Side-chain swaps in a minibinder against a phosphoinositide phospholipase C

The target is phosphoinositide phospholipase C from Araneoidea, possibly a single domain of it.

Target sequence: MTENEQIYRKLEKGFDLLKIYLKRKPERCTFCIKLETRQILFLKHVAGRSILESAVDLREIKEVRMGKNSKAFERWPDETRKYQNNECFHILYGNSFTLKSVSCVEEEIQFLLIIAFLFANYCYSYVVDKN

Starting binder sequence: GSKYYLEITFPSGEKVTLPIGKDFQKRKILSVKYLDDNTVEITTYDPEDDQEQINTFKLTGPDTMTVTQILDDPNQPYKLDLERIK

A model of the two together, with the target as the first chain:
Amino acid sequence: MTENEQIYRKLEKGFDLLKIYLKRKPERCTFCIKLETRQILFLKHVAGRSILESAVDLREIKEVRMGKNSKAFERWPDETRKYQNNECFHILYGNSFTLKSVSCVEEEIQFLLIIAFLFANYCYSYVVDKN
Amino acid sequence: GSKYYLEITFPSGEKVTLPIGKDFQKRKILSVKYLDDNTVEITTYDPEDDQEQINTFKLTGPDTMTVTQILDDPNQPYKLDLERIK
Repeated sequence: MTENEQIYRKLEKGFDLLKIYLKRKPERCTFCIKLETRQILFLKHVAGRSILESAVDLREIKEVRMGKNSKAFERWPDETRKYQNNECFHILYGNSFTLKSVSCVEEEIQFLLIIAFLFANYCYSYVVDKN
Repeated sequence: GSKYYLEITFPSGEKVTLPIGKDFQKRKILSVKYLDDNTVEITTYDPEDDQEQINTFKLTGPDTMTVTQILDDPNQPYKLDLERIK
């Protein structure tokens, strides 16, 4: 099994991370990649059930940024101050002129696996007609 | 493709029509600022995502425009260079 295949298997199996919201308290979610649908899934576990909290289309990812420079992190300084910049990241995604962000804390070294995988070749081009 | 459009009238009088997606069309416009004759800043918000976004549209030539997108860090914008197809 190649190193890339090992990375994919770990990301598909999923792992726990802390999701940082703007208007809700930070919350633990299972982060996983579903290659069949080209999605990142955030799953919550409620009463023994897994519930899809949100999803990000991998093809819409524009950038992954390391550190705590996001409004979500700034909203929850007491809850996030203890985490190091190299444990924190946020994903910029969207289509056309929409830009969205999801901010996460991953305390193990698995965030490097996330970064390596999320270097998807993502072409973004847009045409403007002034006539 | 998208069937939604954003029309921007710059203070110079120039009009630009931009195809936009469903996600952008849903966003509430919080403000429109006319920074100079060729630059318009549009701040939008979608309560579903609970995120503000600033798009700065700047005409850079007769057939060219830049769009600067700021969501979180104003020191790390995402930039787009657009050109009209001839």

All structures and effects here are computed, not measured, with each outcome drawn from comparing predicted interfaces.

Binder P19, in strand 2, only grazes target S96 and F97. What does P19F do to the starting design?

Result: The swap is predicted to be neutral, so the starting design remains the incumbent. F19 merely brushes target F97, and a few contacts shift elsewhere. The ring seems to find little to rest on.

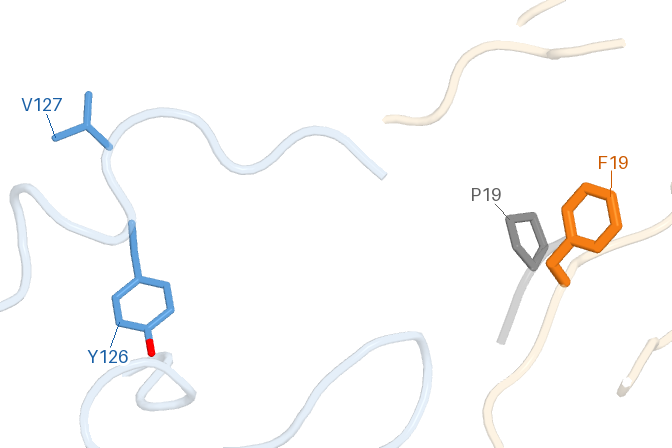
P19F near target Y126 and V127, with the old side chain gray, the new one orange and target residues blue, as in all close-ups. Here and below, any dashes link polar atoms that lie close in one sampled model; the discussion ignores those that don't recur across predictions.

Binder F57, in strand 5, packs against target F97. How does F57Y compare?

Result: This variant is a poorer predicted binder and is dropped. It yields no reliable pose, so its contacts are unknown. The added hydroxyl may be hard to accommodate in the nonpolar cluster around target F97.

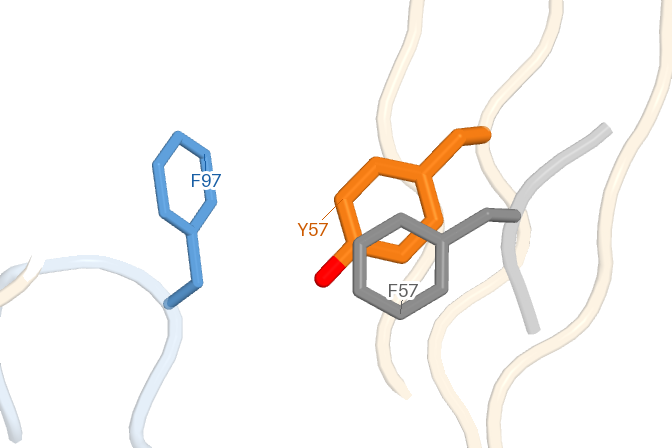
F57Y beside target F97.

Binder F24, in helix 1, also lies against target F97 and makes a backbone hydrogen bond to target T98. What follows from F24L?

Result: The modelled interaction gets weaker, and the incumbent stays. The complex cannot be modelled with confidence. Leucine is still hydrophobic, so the size or flat face of the ring may be what matters.

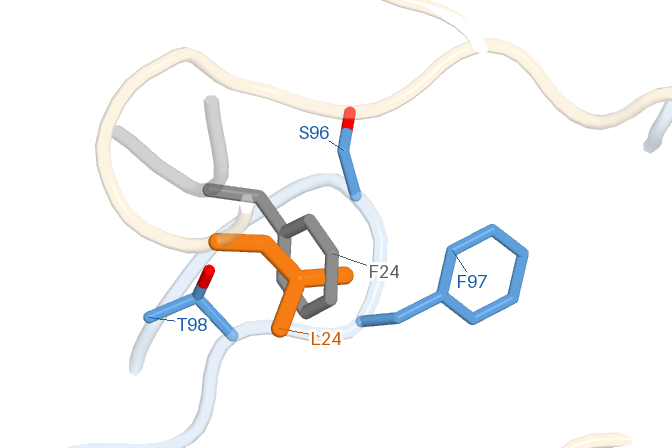
F24L with target S96, F97 and T98.

Binder D49 sits in a loop, in marginal contact with target K100. What is the effect of D49H?

Result: The predicted effect is negative, and D49 is retained. Again there is no trustworthy pose. Losing a negative charge near a lysine is a plausible cause, though so faint a contact does not settle it.

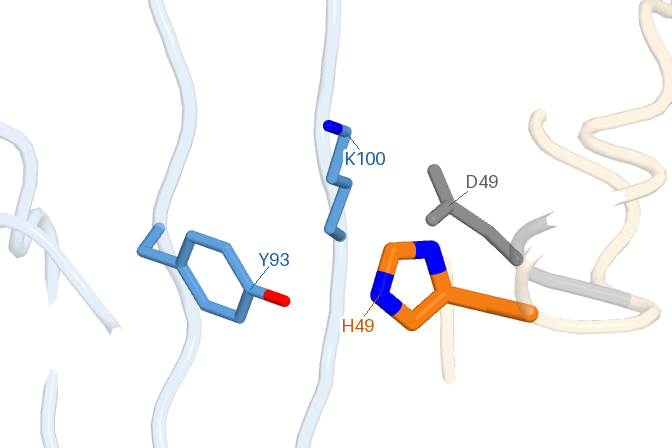
D49H, laid onto the earlier design's pose, with target Y93 and K100.

Binder Y78, in strand 7, rests against target K62. How does Y78I fare?

Result: The variant is predicted to bind far more tightly and becomes the incumbent. I78 packs against target K62, E63, L92 and L99. A compact, branched side chain probably settles onto the two leucines in a way tyrosine cannot. The gain comes even though binder D72 loses a hydrogen bond to target S101 and binder L80 eases away from target F97.

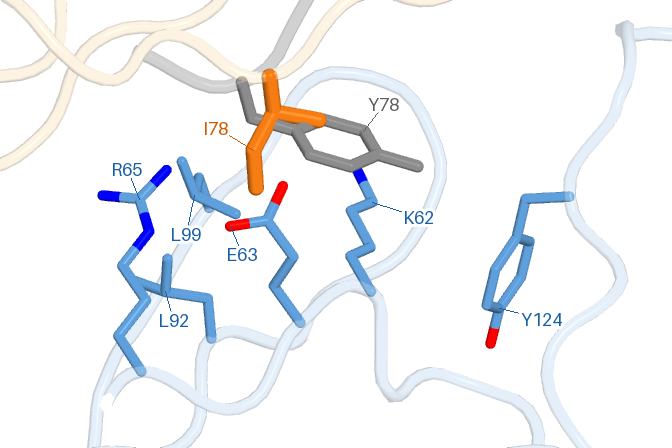
Y78I among target K62, E63, R65, L92, L99 and Y124.

Binder Q69, in strand 6, hydrogen-bonds to target K62 and the F97 backbone and packs against L99. Binder L80, in strand 7, now only skims target K62, S96 and F97. What does Q69M+L80E do?

Result: The modelled interaction gets stronger, and both swaps join the incumbent. M69 gives up the hydrogen bonds and packs against target F97 and L99, while E80 forms a salt bridge with target K62. Each suits its neighbours chemically, but this variant cannot apportion the credit.

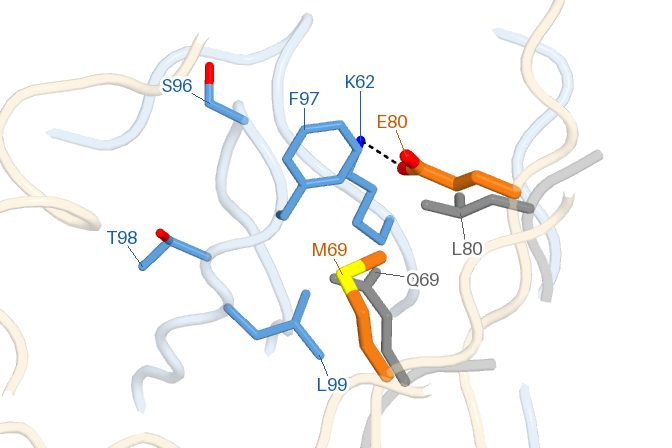
Q69M+L80E with target K62, S96, F97, T98 and L99.

Binder I85, in the C-terminal loop, has no lasting contact with the target in the incumbent. What about I85E?

Result: Predicted binding is essentially unchanged, and I85 stays. E85 has no steady partner either, which probably explains why the new charge matters so little.

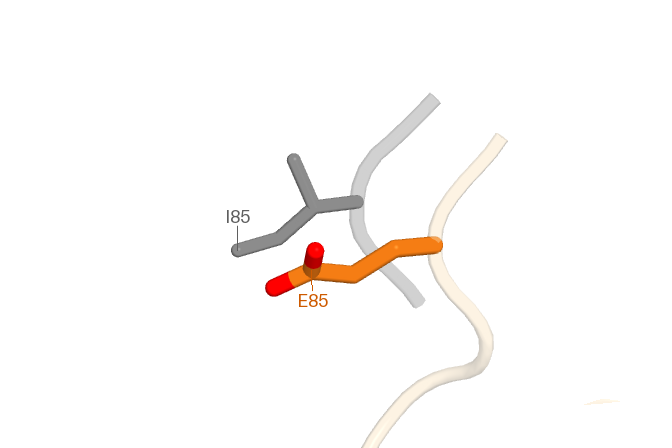
I85E, with no target residue close enough to be drawn.

Binder E48, in a loop, makes a backbone hydrogen bond to target K23. How does E48V compare?

Result: The predicted effect is negligible, so the incumbent stands. V48 makes the same bond, as one might expect of a contact that uses the main chain.

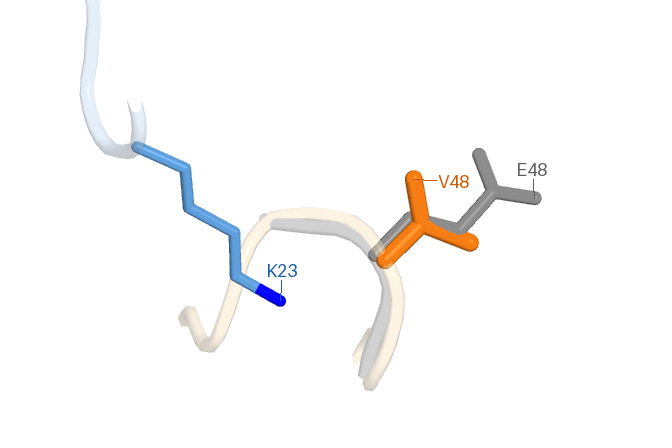
E48V beside target K23.

Starting again from binder E48 and its backbone bond to target K23, what does E48M do?

Result: This swap is also predicted to be neutral and is not kept. M48 preserves the bond. Acidic, branched and long nonpolar side chains all serve, suggesting that the side chain contributes little here.

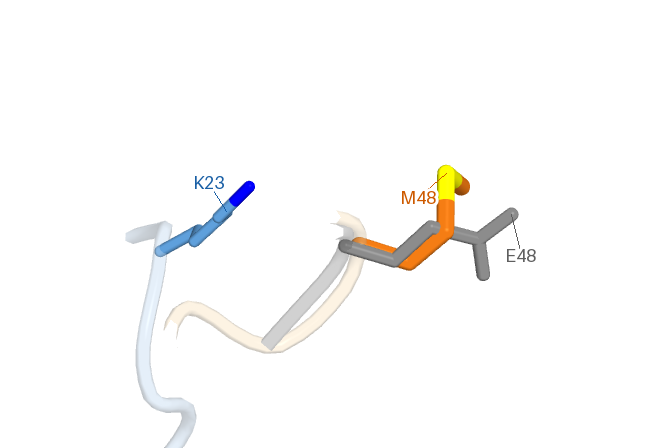
E48M beside target K23.

Binder D23, in helix 1, packs against target T98 and forms a salt bridge with target K100. What happens with D23K?

Result: The modelled interaction holds roughly steady, and D23 remains. K23 of the binder hardly reaches either target residue, but binder D46 and D49 now form salt bridges with target K100. These substitute partners probably offset the charge reversal.

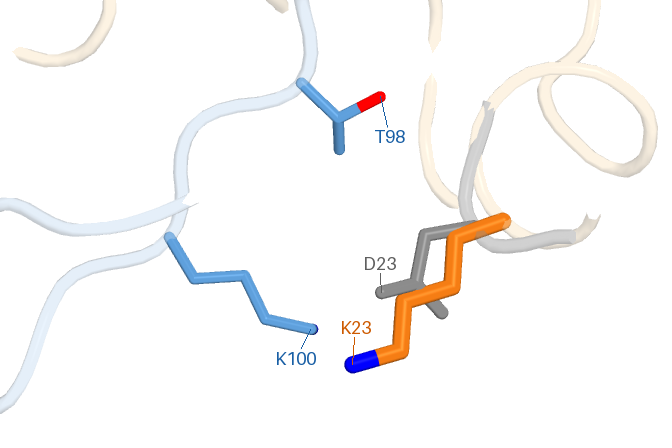
D23K with target T98 and K100.

Binder Q51, in strand 5, leans on target K71. What is the effect of Q51Y?

Result: The variant is neither a better nor a poorer predicted binder and is set aside. Y51 packs against both target L22 and K71, but binder D49 loses its contact with L22, and binder D50 trades target R75 for K23. The gains and losses may simply cancel.

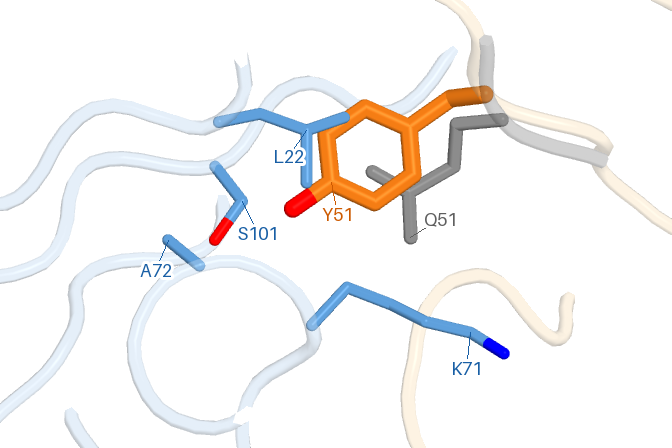
Q51Y with target L22, K71, A72 and S101.

Binder M69 packs against target F97 and L99, while binder Q76, in a loop, makes backbone and side-chain hydrogen bonds to target R65. How does M69Q+Q76N fare?

Result: The pair is predicted to be neutral, leaving the incumbent in place. Q69 regains its hydrogen bond to the target F97 backbone and still touches L99. N76 keeps only the backbone bond to target R65 and packs against it. This hints that L80E supplied much of the earlier gain, although the simultaneous swap at 76 leaves that uncertain.

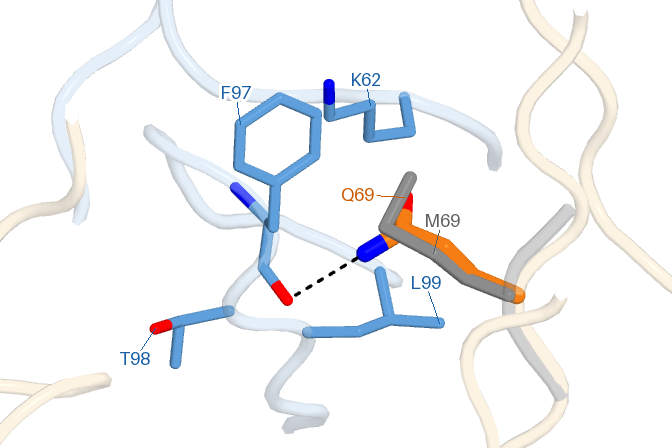
M69Q with target K62, F97, T98 and L99.

In strand 5, binder Q53 hydrogen-bonds to the backbone of target F97 and L99 and packs against T98 and L99, while binder F57 lies against F97. What does Q53F+F57Q do?

Result: The variant is predicted to bind much more weakly and is discarded. The pose shifts. F53 packs against target S96, F97 and L99 but cannot make the hydrogen bonds, and Q57 still touches F97. Binder N55, V67 and M69 lose their contacts with F97, though binder I8 gains one. Removing a backbone-binding amide and removing an aromatic ring could each contribute, and their shares cannot be separated.

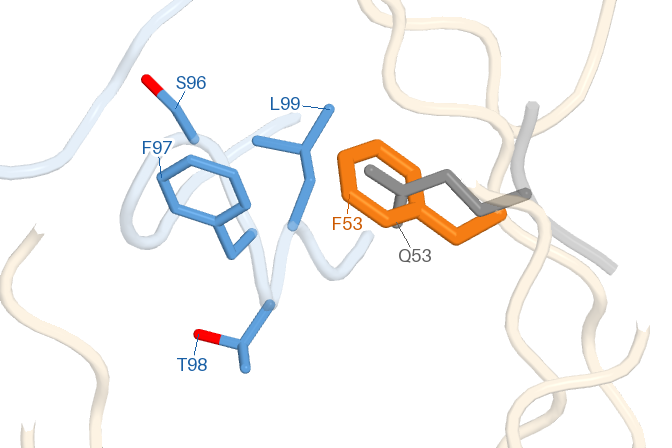
Q53F with target S96, F97, T98 and L99.

Binder P47, in a loop, makes a backbone hydrogen bond to target K23, and binder Q76 hydrogen-bonds to target R65. What follows from P47E+Q76K?

Result: The modelled interaction is about as strong as before, and neither swap is kept. Both backbone bonds survive. K76 trades the side-chain hydrogen bond for packing against target R65 and V127 and a salt bridge with target D129. Such an exchange may bring little net gain, since exposed salt bridges are often worth little.

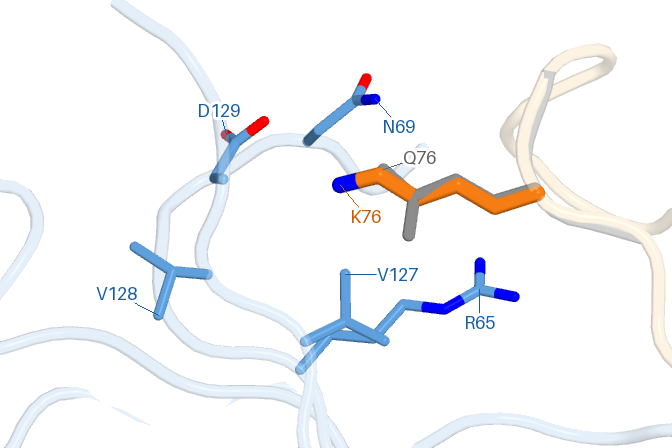
Q76K with target R65, N69, V127, V128 and D129.

Binder D72, in a loop, touches target S70 and hydrogen-bonds to the backbone of target K71. How does D72Y compare?

Result: The swap is predicted to be beneficial and enters the incumbent. Y72 spreads across target N69, S70, K71 and E74 and hydrogen-bonds to E74. The ring probably helps by covering more surface, with a hydrogen-bond donor replacing a negative charge near that glutamate. Elsewhere, binder Q76 moves its side-chain bond from target R65 to N69, and binder D23 loses its salt bridge with target K100.

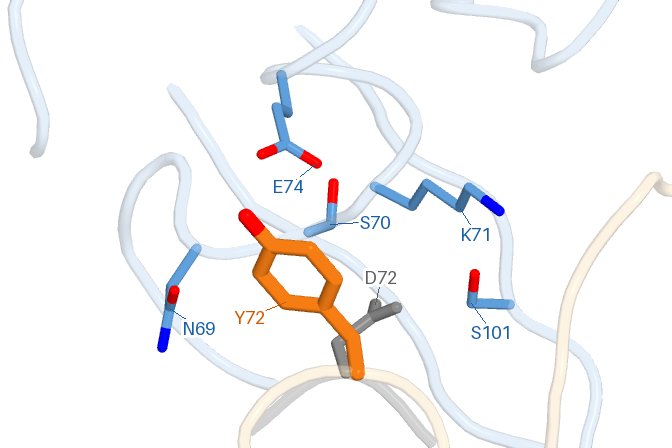
D72Y with target N69, S70, K71, E74 and S101.

Binder E48 makes its backbone bond to target K23, and binder L71, in a loop, packs against target L99 and K100. What is the effect of E48M+L71Q?

Result: The predicted effect is negative, and the incumbent stays. M48 keeps the backbone bond. Q71 still touches target L99 and gains a hydrogen bond to its backbone, but no longer packs against K100. Since E48M alone was neutral in an earlier incumbent, L71Q is the likelier cause, perhaps because the new bond does not repay the lost hydrophobic contact.

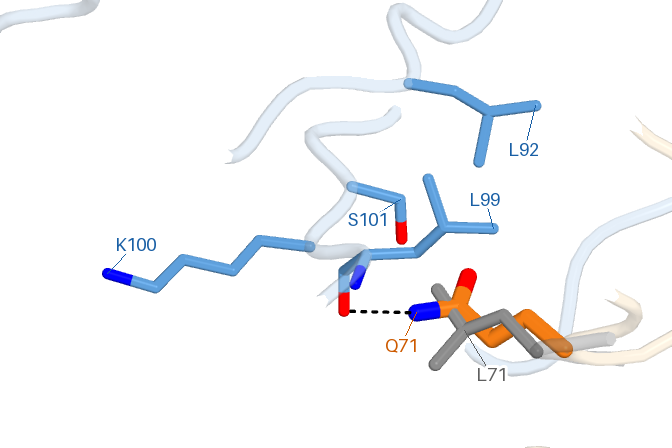
L71Q with target L92, L99, K100 and S101.

The best design overall carries Q69M+D72Y+Y78I+L80E. It is a far better predicted binder than the starting design, and its interface is modelled with confidence.

Final binder sequence: GSKYYLEITFPSGEKVTLPIGKDFQKRKILSVKYLDDNTVEITTYDPEDDQEQINTFKLTGPDTMTVTMILYDPNQPIKEDLERIK

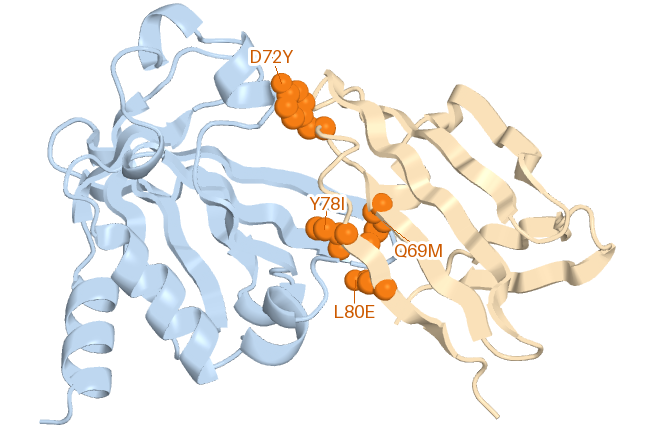
The final complex, with the target pale blue, the binder pale orange and the side chains that differ from the start as orange spheres.

The predictions favor a hydrophobic enclosure for target F97, built from binder L18, I20, F24, F57, V67, M69 and L82. Phenylalanine is preferred to leucine at 24 and to tyrosine at 57. Binder Q53 and N55 supply amides that hydrogen-bond to the target backbone there. Around target L99, the predictions favor aliphatic side chains: isoleucine at binder 78, the largest gain, and probably leucine at 71.

At the edges, they favor tyrosine at binder 72 against target N69 through E74, and acidic partners for the target's basic residues: binder E80 for K62, D46 and D49 for K100, and D50 for R75. Binder positions 19, 23, 47, 48, 51, 76 and 85 appear tolerant of the swaps tried, with 47, 48 and 76 holding on through backbone bonds. The changes to avoid, by these predictions, are shrinking or adding polarity to the rings around target F97, replacing binder Q53 and F57 together, putting histidine at 49 and, probably, making 71 polar.